Client: What is the starting design, and how does it sit on its target?

Consultant: It is a nanobody against a cell wall-associated NlpC family hydrolase from Fluviicoccus, possibly one domain of that protein. All structures and binding outcomes here are computed predictions, not measurements.

Target: MNFHRMTPRFAVLLLTVLTLFGCATTRASMPHAALLHVTGEEMLISAYGLMGTPYTPGGTSPSEGFDCSGFVRYVLLENGLSLPERSSDEMYRAGWQPVSREALKPGDLVFFQIGRQSRVNHVGIYVGDGQFIHAPARGGAVRVENLSLPYWQAAWSGARRVAAGG

Starting nanobody: QVQLVESGGGSVQPGGSLRLSCVVSGYTLRIGYMGWFRQVPGKGLEWVSGINFDKFGPYYADSVKGRFTISQDNAKNTVYLQMNSLKPEDTAMYYCAASLSEDLGKGRSGYWGKGTQVTVSS

Predicted starting complex, target first:
């Protein structure tokens, strides 16, 4: 099914790289970083740095604690990626590029429908090797989980790749 | 400016041990997280272990749990990774990474070392 390449994405995102003379620092030490690969790796540092932060309903900061979308939002903003302050369902529908389960890369957002809901109600960040990191539920804390567990397989809804600038 | 320097890599036989060190230097006030990542040529980065200075952790990837131990020496600004019972699958370039606890919303994510090679082969 050859559809279409009529909808090119955004090619104007590269203009903001010109202000370099103060920013060429530790990133030059990473080997062979691809454009998207570098972005995913930066999100991983931020996400893993929050391991153990308590789950708090409506929480959006490390000191307050996080709910699932608050954790993801914080990681994205810490890496300079614009995001509306919204639920996991709104993130799912925000227009980022869909990603199949087989094409997941670290930094992709993974989405779930838990329970008998008709829409996405949970979100995490893929970290590679079939695993994702999330703020799970009341009584829990930010932690890594396996996508292969039956609970998460049954709840799977899809994934999105976040590009710089949206 | 924060710099991270790894050392302690090398070659060992399966079942052997190595201890990696990561020394943090430069203008440093508030490191919030330090961790280890590894990369096999042709594959993506894999998180190995980390310490959060706000008393969370230590944490480990499932593939190394029980074999690797991360620790820190606050007096020396150093994080260690003790790697025991090494397997050929542990062969990789190991990178130290750090995140400052107060660099929120500035488009800045973290700092990386240059890496140290670990090779496990019979």
């Amino acid at each position: 099914m050859n559809f279409h390449r009529m909808t090119p994405r955004f090619a104007v995102l590269l203009l903001t790289v010109l202000t370099l003379f103060g920013c060429a620092t530790t990133r030059a030490s990473m080997p062979h970083a691809a454009l998207l690969h570098v972005t995913g790796e930066e999100m991983l540092i931020s996400a893993y740095g929050l391991m153990g932060t308590p789950y708090t309903p409506g929480g959006t900061s490390p000191s307050e604690g996080f709910d699932c979308s608050g954790f993801v939002r914080y990681v994205l903003l810490e890496n300079g990626l614009s995001l509306p302050e919204r639920s996991s369902d709104e993130m799912y529908r925000a227009g980022w590029q869909p990603v199949s389960r087989e094409a997941l890369k670290p930094g992709d957002l993974v989405f779930f429908q838990i329970g008998r809901q008709s829409r996405v109600n949970h979100v995490g960040i893929y970290v590679g090797d079939g695993q994702f990191i999330h703020a799970p539920a009341r009584g829990g804390a930010v932690r890594v989980e396996n996508l292969s567990l039956p609970y998460w397989q049954a709840a799977w809804s899809g994934a999105r790749r976040v590009a710089a600038g949206g | 400016q924060v710099q991270l320097v790894e050392s302690g890599g090398g070659s060992v036989q399966p079942g052997g041990s190595l201890r990696l060190s990561c020394v943090v230097s430069g203008y440093t006030l508030r490191i919030g997280y330090m961790g280890w990542f590894r990369q096999v040529p042709g594959k993506g980065l894999e998180w190995v272990s980390g310490i959060n200075f706000d008393k969370f952790g230590p944490y480990y990837a499932d593939s190394v749990k029980g074999r690797f131990t991360i620790s820190q020496d606050n007096a020396k600004n150093t994080v260690y990774l003790q790697m025991n019972s090494l397997k050929p699958e542990d062969t990789a370039m190991y990178y130290c990474a750090a995140s400052l606890s107060e660099d929120l919303g500035k488009g800045r994510s973290g700092y990386w070392g240059k890496g140290t090679q670990v090779t496990v082969s019979s």

Numbering is sequential along each chain, with no antibody scheme. The binder's Y33, F37, L45, W47, A97 and W112, mostly framework residues, cover a helical stretch of the target: E41, L44, I45, Y48 and G49. CDR2 meets the adjoining loop, and CDR3 reaches the target's Y74 and E78. This design is our first reference, and any design predicted to bind better takes its place.

Client: The binder's K106, in CDR3, has no steady target contact. What does K106P do to the predicted strength of the complex?

Consultant: It weakens it, and no reliable pose emerges. Proline restricts the backbone, so it may disturb the loop even from a position off the interface.

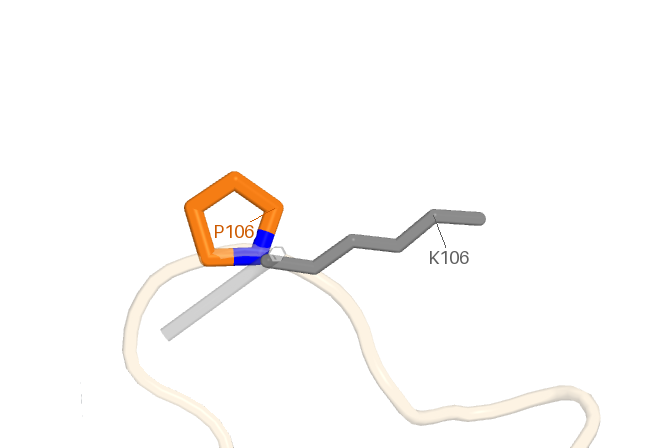
K106P overlaid on the reference pose, with no target residue near enough to draw; close-ups show old side chains in gray, new ones in orange and target residues in blue. Only one of the repeated predictions is pictured each time, with dashes for its possible hydrogen bonds; the text counts only contacts that most of the models share.

Client: S109 in CDR3 grazes the target's E42, S46 and N79. Would the S109L variant be expected to bind less well than the reference?

Consultant: Yes, much less well, and its placement is uncertain. Those neighbors are all polar, and a larger, greasy leucine probably fits poorly among them.

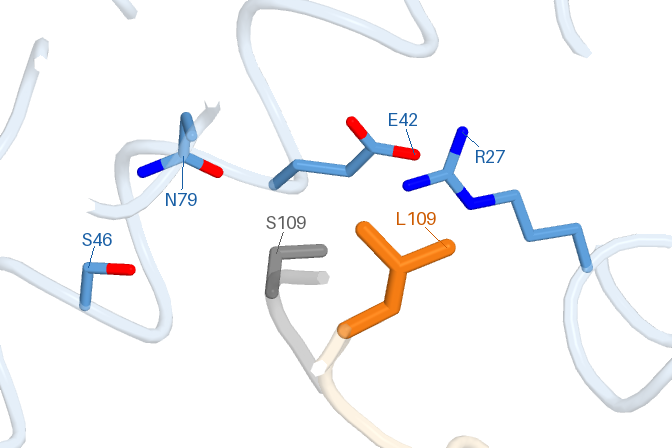
S109L overlaid on the reference pose, with target R27, E42, S46 and N79.

Client: F56 in CDR2 rests on the target's G52 and P54, and L104 in CDR3 on its Y74 and E78. Characterise the binding outcome of F56Y+L104Y.

Consultant: Improved binding is predicted, making this the reference. Y56 keeps the old contacts and adds the target's T53, while Y104 only brushes Y74. Fuller coverage of the target loop could explain the gain, but neither substitution is tested alone.

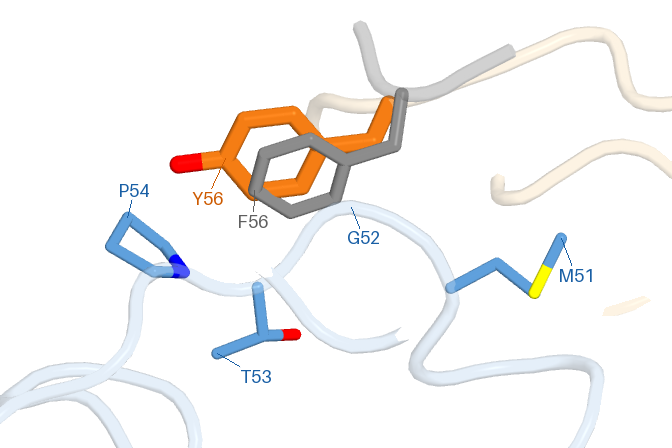
F56Y with target M51, G52, T53 and P54.

Client: G110 in CDR3 makes only glancing contact with the target's E42 and I45. Is G110H an upgrade over the reference for predicted binding?

Consultant: Yes, a large one, and it is carried forward. Histidine hydrogen-bonds to the target's E42 and S46 and lies against both, as well as I45. Elsewhere, the binder's S99 meets I45, R108 bonds to the G49 backbone and W112 bonds to E42, though F37 lets go of I45. A polar ring seems to suit this partly polar helix surface, filling space that glycine leaves empty.

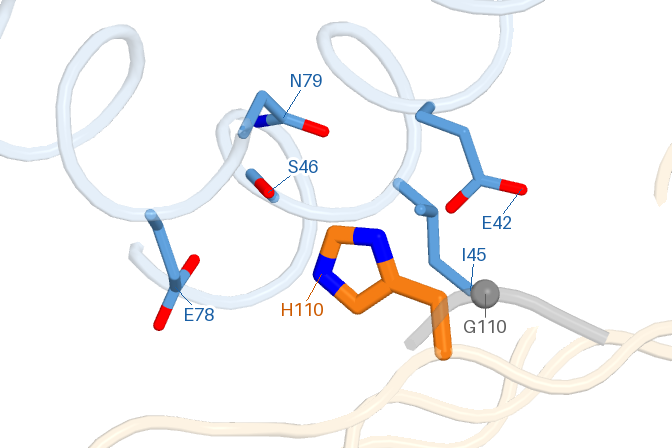
G110H with target E42, I45, S46, E78 and N79.

Client: In CDR2, N52 hydrogen-bonds to the backbone of target G49, and Y56 lies on the target's G52 and T53. Does N52D+Y56P reduce the predicted affinity?

Consultant: Yes, sharply, leaving no dependable pose. Aspartate lacks asparagine's hydrogen-bond donor, and proline removes the aromatic ring while constraining the loop. Either could be responsible.

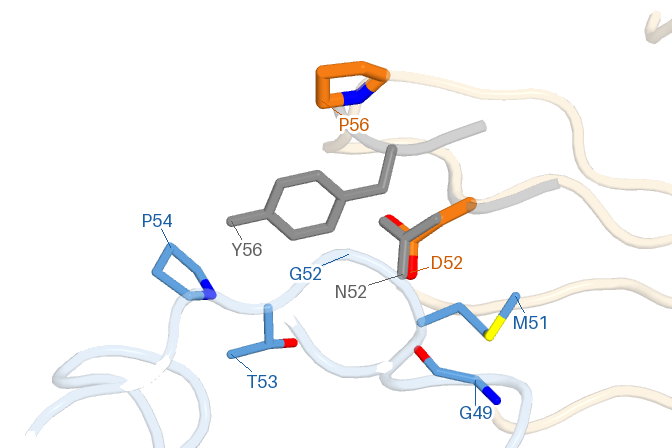
N52D+Y56P overlaid on the reference pose, with target G49, M51, G52, T53 and P54.

Client: Y59 in CDR2 sits against the target's M51. Which direction does the predicted affinity move with Y59S?

Consultant: Steeply downward. Serine still touches M51, and the binder's F37 regains I45, but R108 loses its bond to target G49 and H110 no longer packs against target S46. The broad ring on methionine may steady the whole interface in a way serine cannot.

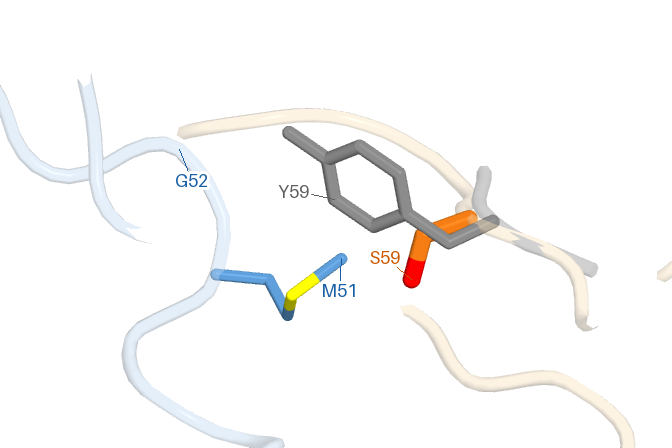
Y59S with target M51 and G52.

Client: G107 in CDR3 has no lasting contact with the target. What does G107Y do to the modelled strength of the complex?

Consultant: It strengthens it, so this becomes the reference. The pose shifts, and tyrosine settles on the target's Y74, L77 and E78. The binder's R108 gains a backbone hydrogen bond to E78, and F37 returns to I45. The ring probably helps by covering aromatic and aliphatic surface, partly where the binder's L104 originally lay.

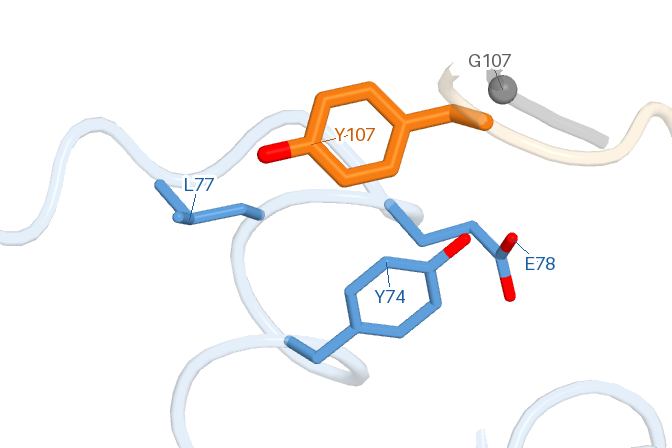
G107Y with target Y74, L77 and E78, the earlier binder overlaid on the new pose.

Client: Neither M34 in CDR1 nor K55 in CDR2 steadily touches the target. Would the M34T+K55R variant be expected to bind less well than the reference?

Consultant: Yes, far less well. Neither new residue makes steady contact, yet the pose moves: the binder's Y107 leaves target Y74 and L77, and R108 loses its bond to G49. The effect looks indirect. Position 34 usually points into a nanobody's core, but this design alone cannot separate the substitutions.

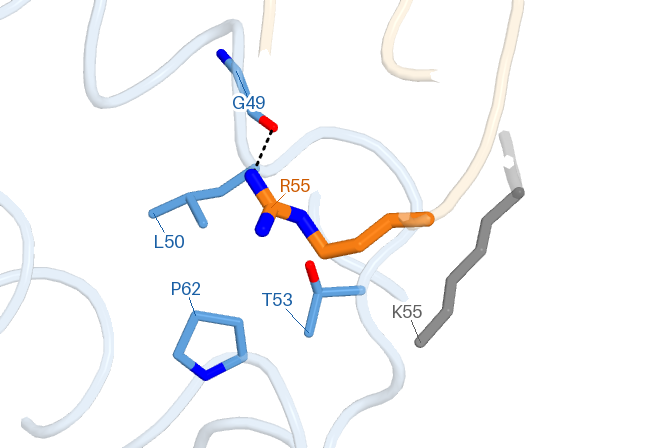
K55R with target G49, L50, T53 and P62.

Client: The binder's Y56 covers target G52 and T53, while H110 bonds to E42 and packs against E42, I45 and S46. Characterise the binding outcome of Y56Q+H110T.

Consultant: Binding is predicted to be badly impaired. Glutamine finds no steady partner, and threonine keeps only I45. The binder shifts, and its Y107 comes off the target's Y74, L77 and E78. Both rings may help hold the pose, though their shares are unknown.

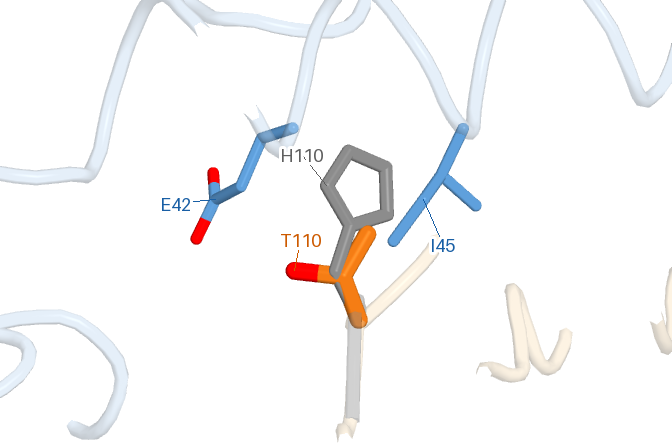
H110T with target E42 and I45, the earlier binder overlaid on the new pose.

Client: Y33 in CDR1 lies across the target's I45, Y48 and G49, and the binder's Y107 across Y74, L77 and E78. Is Y33L+Y107V an upgrade for predicted binding?

Consultant: No, it is a major downgrade, with no trustworthy pose. Both replacements are hydrophobic, so the reach or flat shape of at least one tyrosine probably matters.

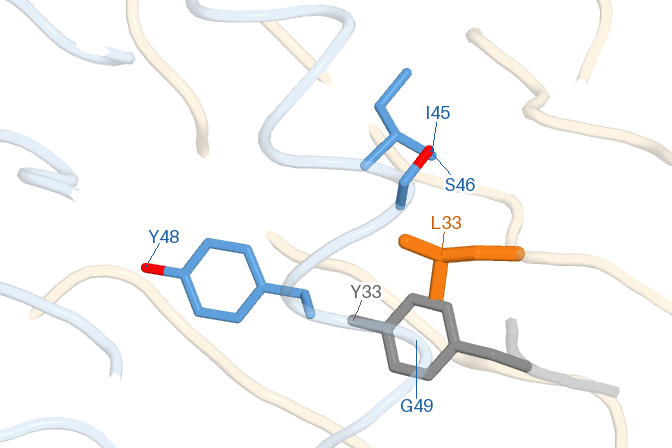
Y33L with target I45, S46, Y48 and G49.

Client: The binder's Y33 has those same contacts, and Y111 in CDR3 just skims target I45. Does Y33G+Y111K reduce the predicted affinity?

Consultant: Yes, greatly, and the binder cannot be placed with confidence. Glycine would leave a gap over the helix, while lysine could bring charge near a hydrophobic patch. Both designs lacking Y33 fare poorly, but each carries a second substitution.

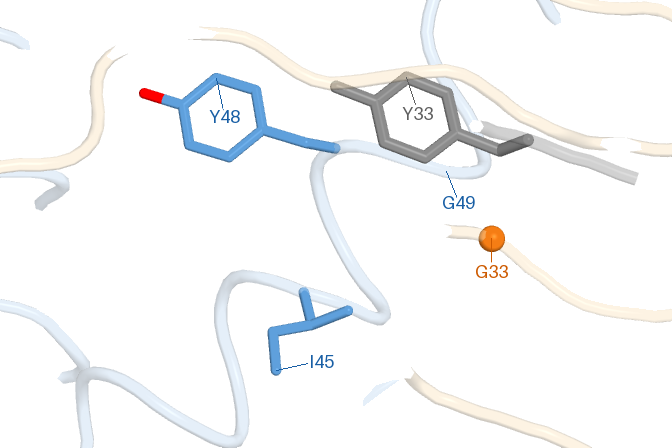
Y33G with target I45, Y48 and G49.

Client: The binder's R108 bonds to the target's G49 backbone, lies on L50 and E78, and makes a backbone hydrogen bond with E78. H110 bonds to target E42 and also touches I45 and S46. Which direction does the predicted affinity move with R108N+H110W?

Consultant: Far downward, without a convincing pose. Asparagine lacks arginine's length and positive charge, and tryptophan may be too bulky for histidine's place. The blame cannot be divided.

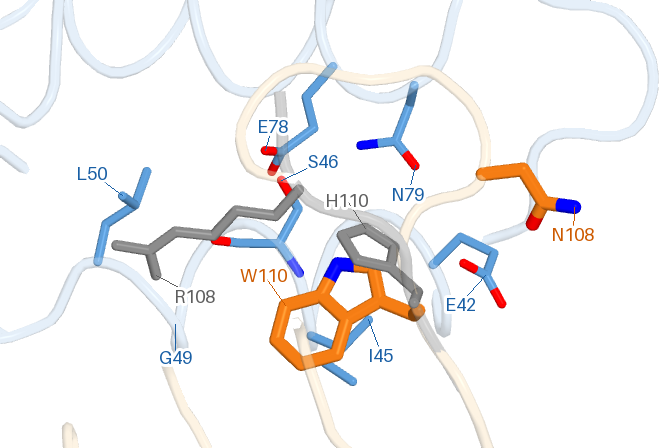
R108N+H110W overlaid on the reference pose, with target E42, I45, S46, G49, L50, E78 and N79.

Client: G57 in CDR2 makes no consistent target contact. What does G57N do to the computed strength of the complex?

Consultant: It weakens it. Asparagine gains no steady contact, the pose shifts, and the neighboring Y56 leaves the target's G52 and T53. Glycine may allow the backbone shape that presents that tyrosine.

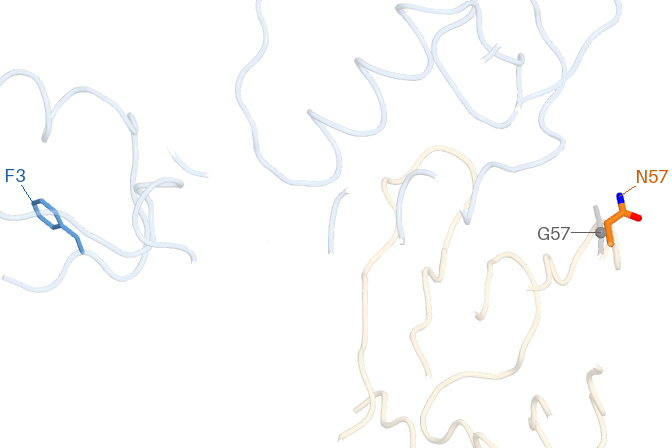
G57N with target F3.

Client: L100 in CDR3 also lacks a steady partner on the target. Would the L100A variant be expected to bind less well than the reference?

Consultant: No, about as well, so the reference stays. Alanine makes no steady contact either. The pose shifts, the binder's F37 picks up target L44, and H110 trades its hydrogen bond to E42 for one to E78. The leucine seems dispensable, and histidine may be content with either glutamate.

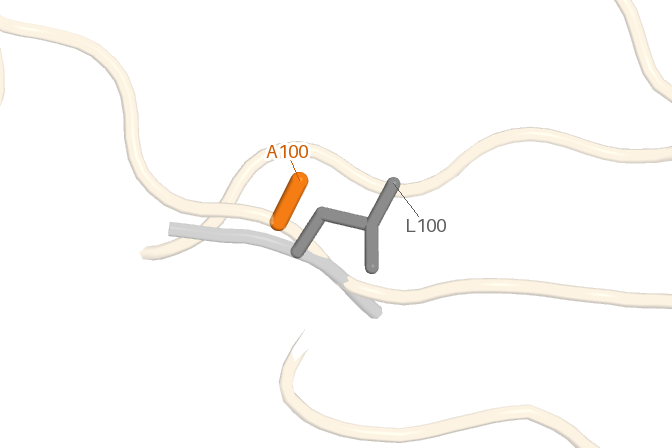
L100A, with no target residue near enough to draw.

Client: The binder's K55 has no steady target contact. Characterise the binding outcome of K55R alone.

Consultant: Binding is predicted to be essentially unchanged, and the reference keeps its lysine. Arginine preserves the charge and likewise finds no partner. That points to M34T as the likely cause of the earlier paired loss, perhaps through disturbed core packing.

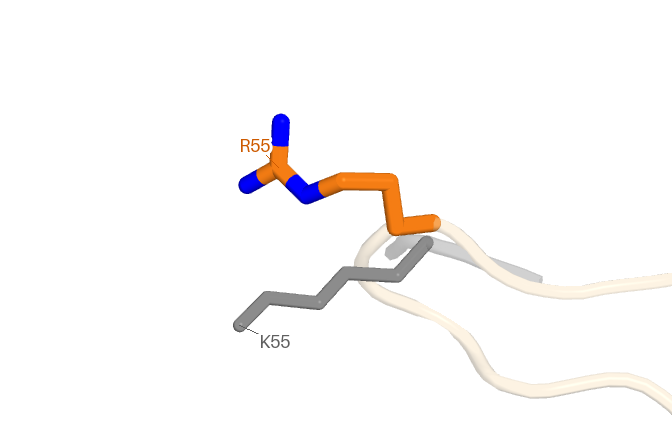
K55R, with no target residue close enough to show.

Client: D54 in CDR2 has no persistent target contact. Is D54E an upgrade over the reference for predicted binding?

Consultant: No, it is a sideways move and is not kept. The pose shifts, but glutamate gains no steady contact, so a longer acid apparently offers nothing here.

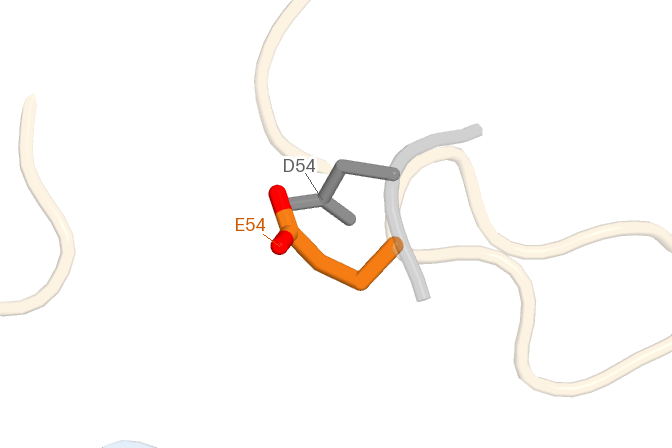
D54E, with no target residue close enough to show.

Client: Which design is best overall?

Consultant: The one carrying F56Y+L104Y+G107Y+G110H. It is predicted to bind far better than the start, with a confidently modelled interface.

Final nanobody: QVQLVESGGGSVQPGGSLRLSCVVSGYTLRIGYMGWFRQVPGKGLEWVSGINFDKYGPYYADSVKGRFTISQDNAKNTVYLQMNSLKPEDTAMYYCAASLSEDYGKYRSHYWGKGTQVTVSS

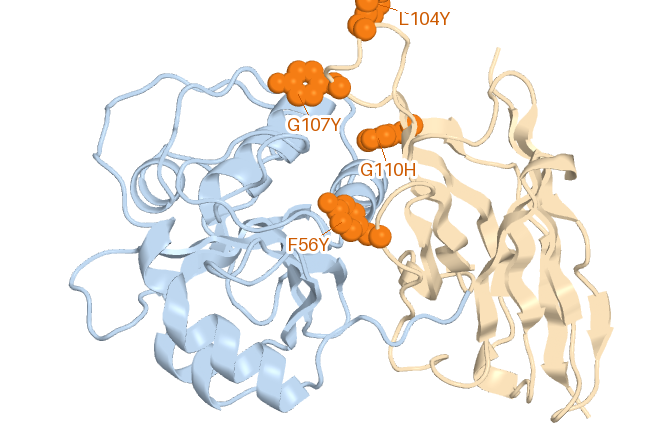
The whole final complex, with the target pale blue, the binder pale orange and side chains that differ from the start as orange spheres.

Client: What does this target want from a binder?

Consultant: The predictions favor broad hydrophobic cover of the target's I45 and Y48, supplied by the binder's Y33, F37, W47 and W112, with small A97 and S99 alongside. The best-supported side chains, each tested alone, are histidine at binder position 110 for the target's E42 and S46, tyrosine at 107 for Y74, L77 and E78, and tyrosine at 59 for M51. Paired substitutions also suggest keeping an aromatic ring at binder position 56 over target G52 and T53, and arginine at 108 to reach G49 and E78.

Within the binder, the predictions argue against shrinking these side chains, or placing proline at 106 or leucine at 109. They favor keeping G57 and probably M34, although neither steadily touches the target. The substitutions tried at 54, 55 and 100 make little predicted difference on their own.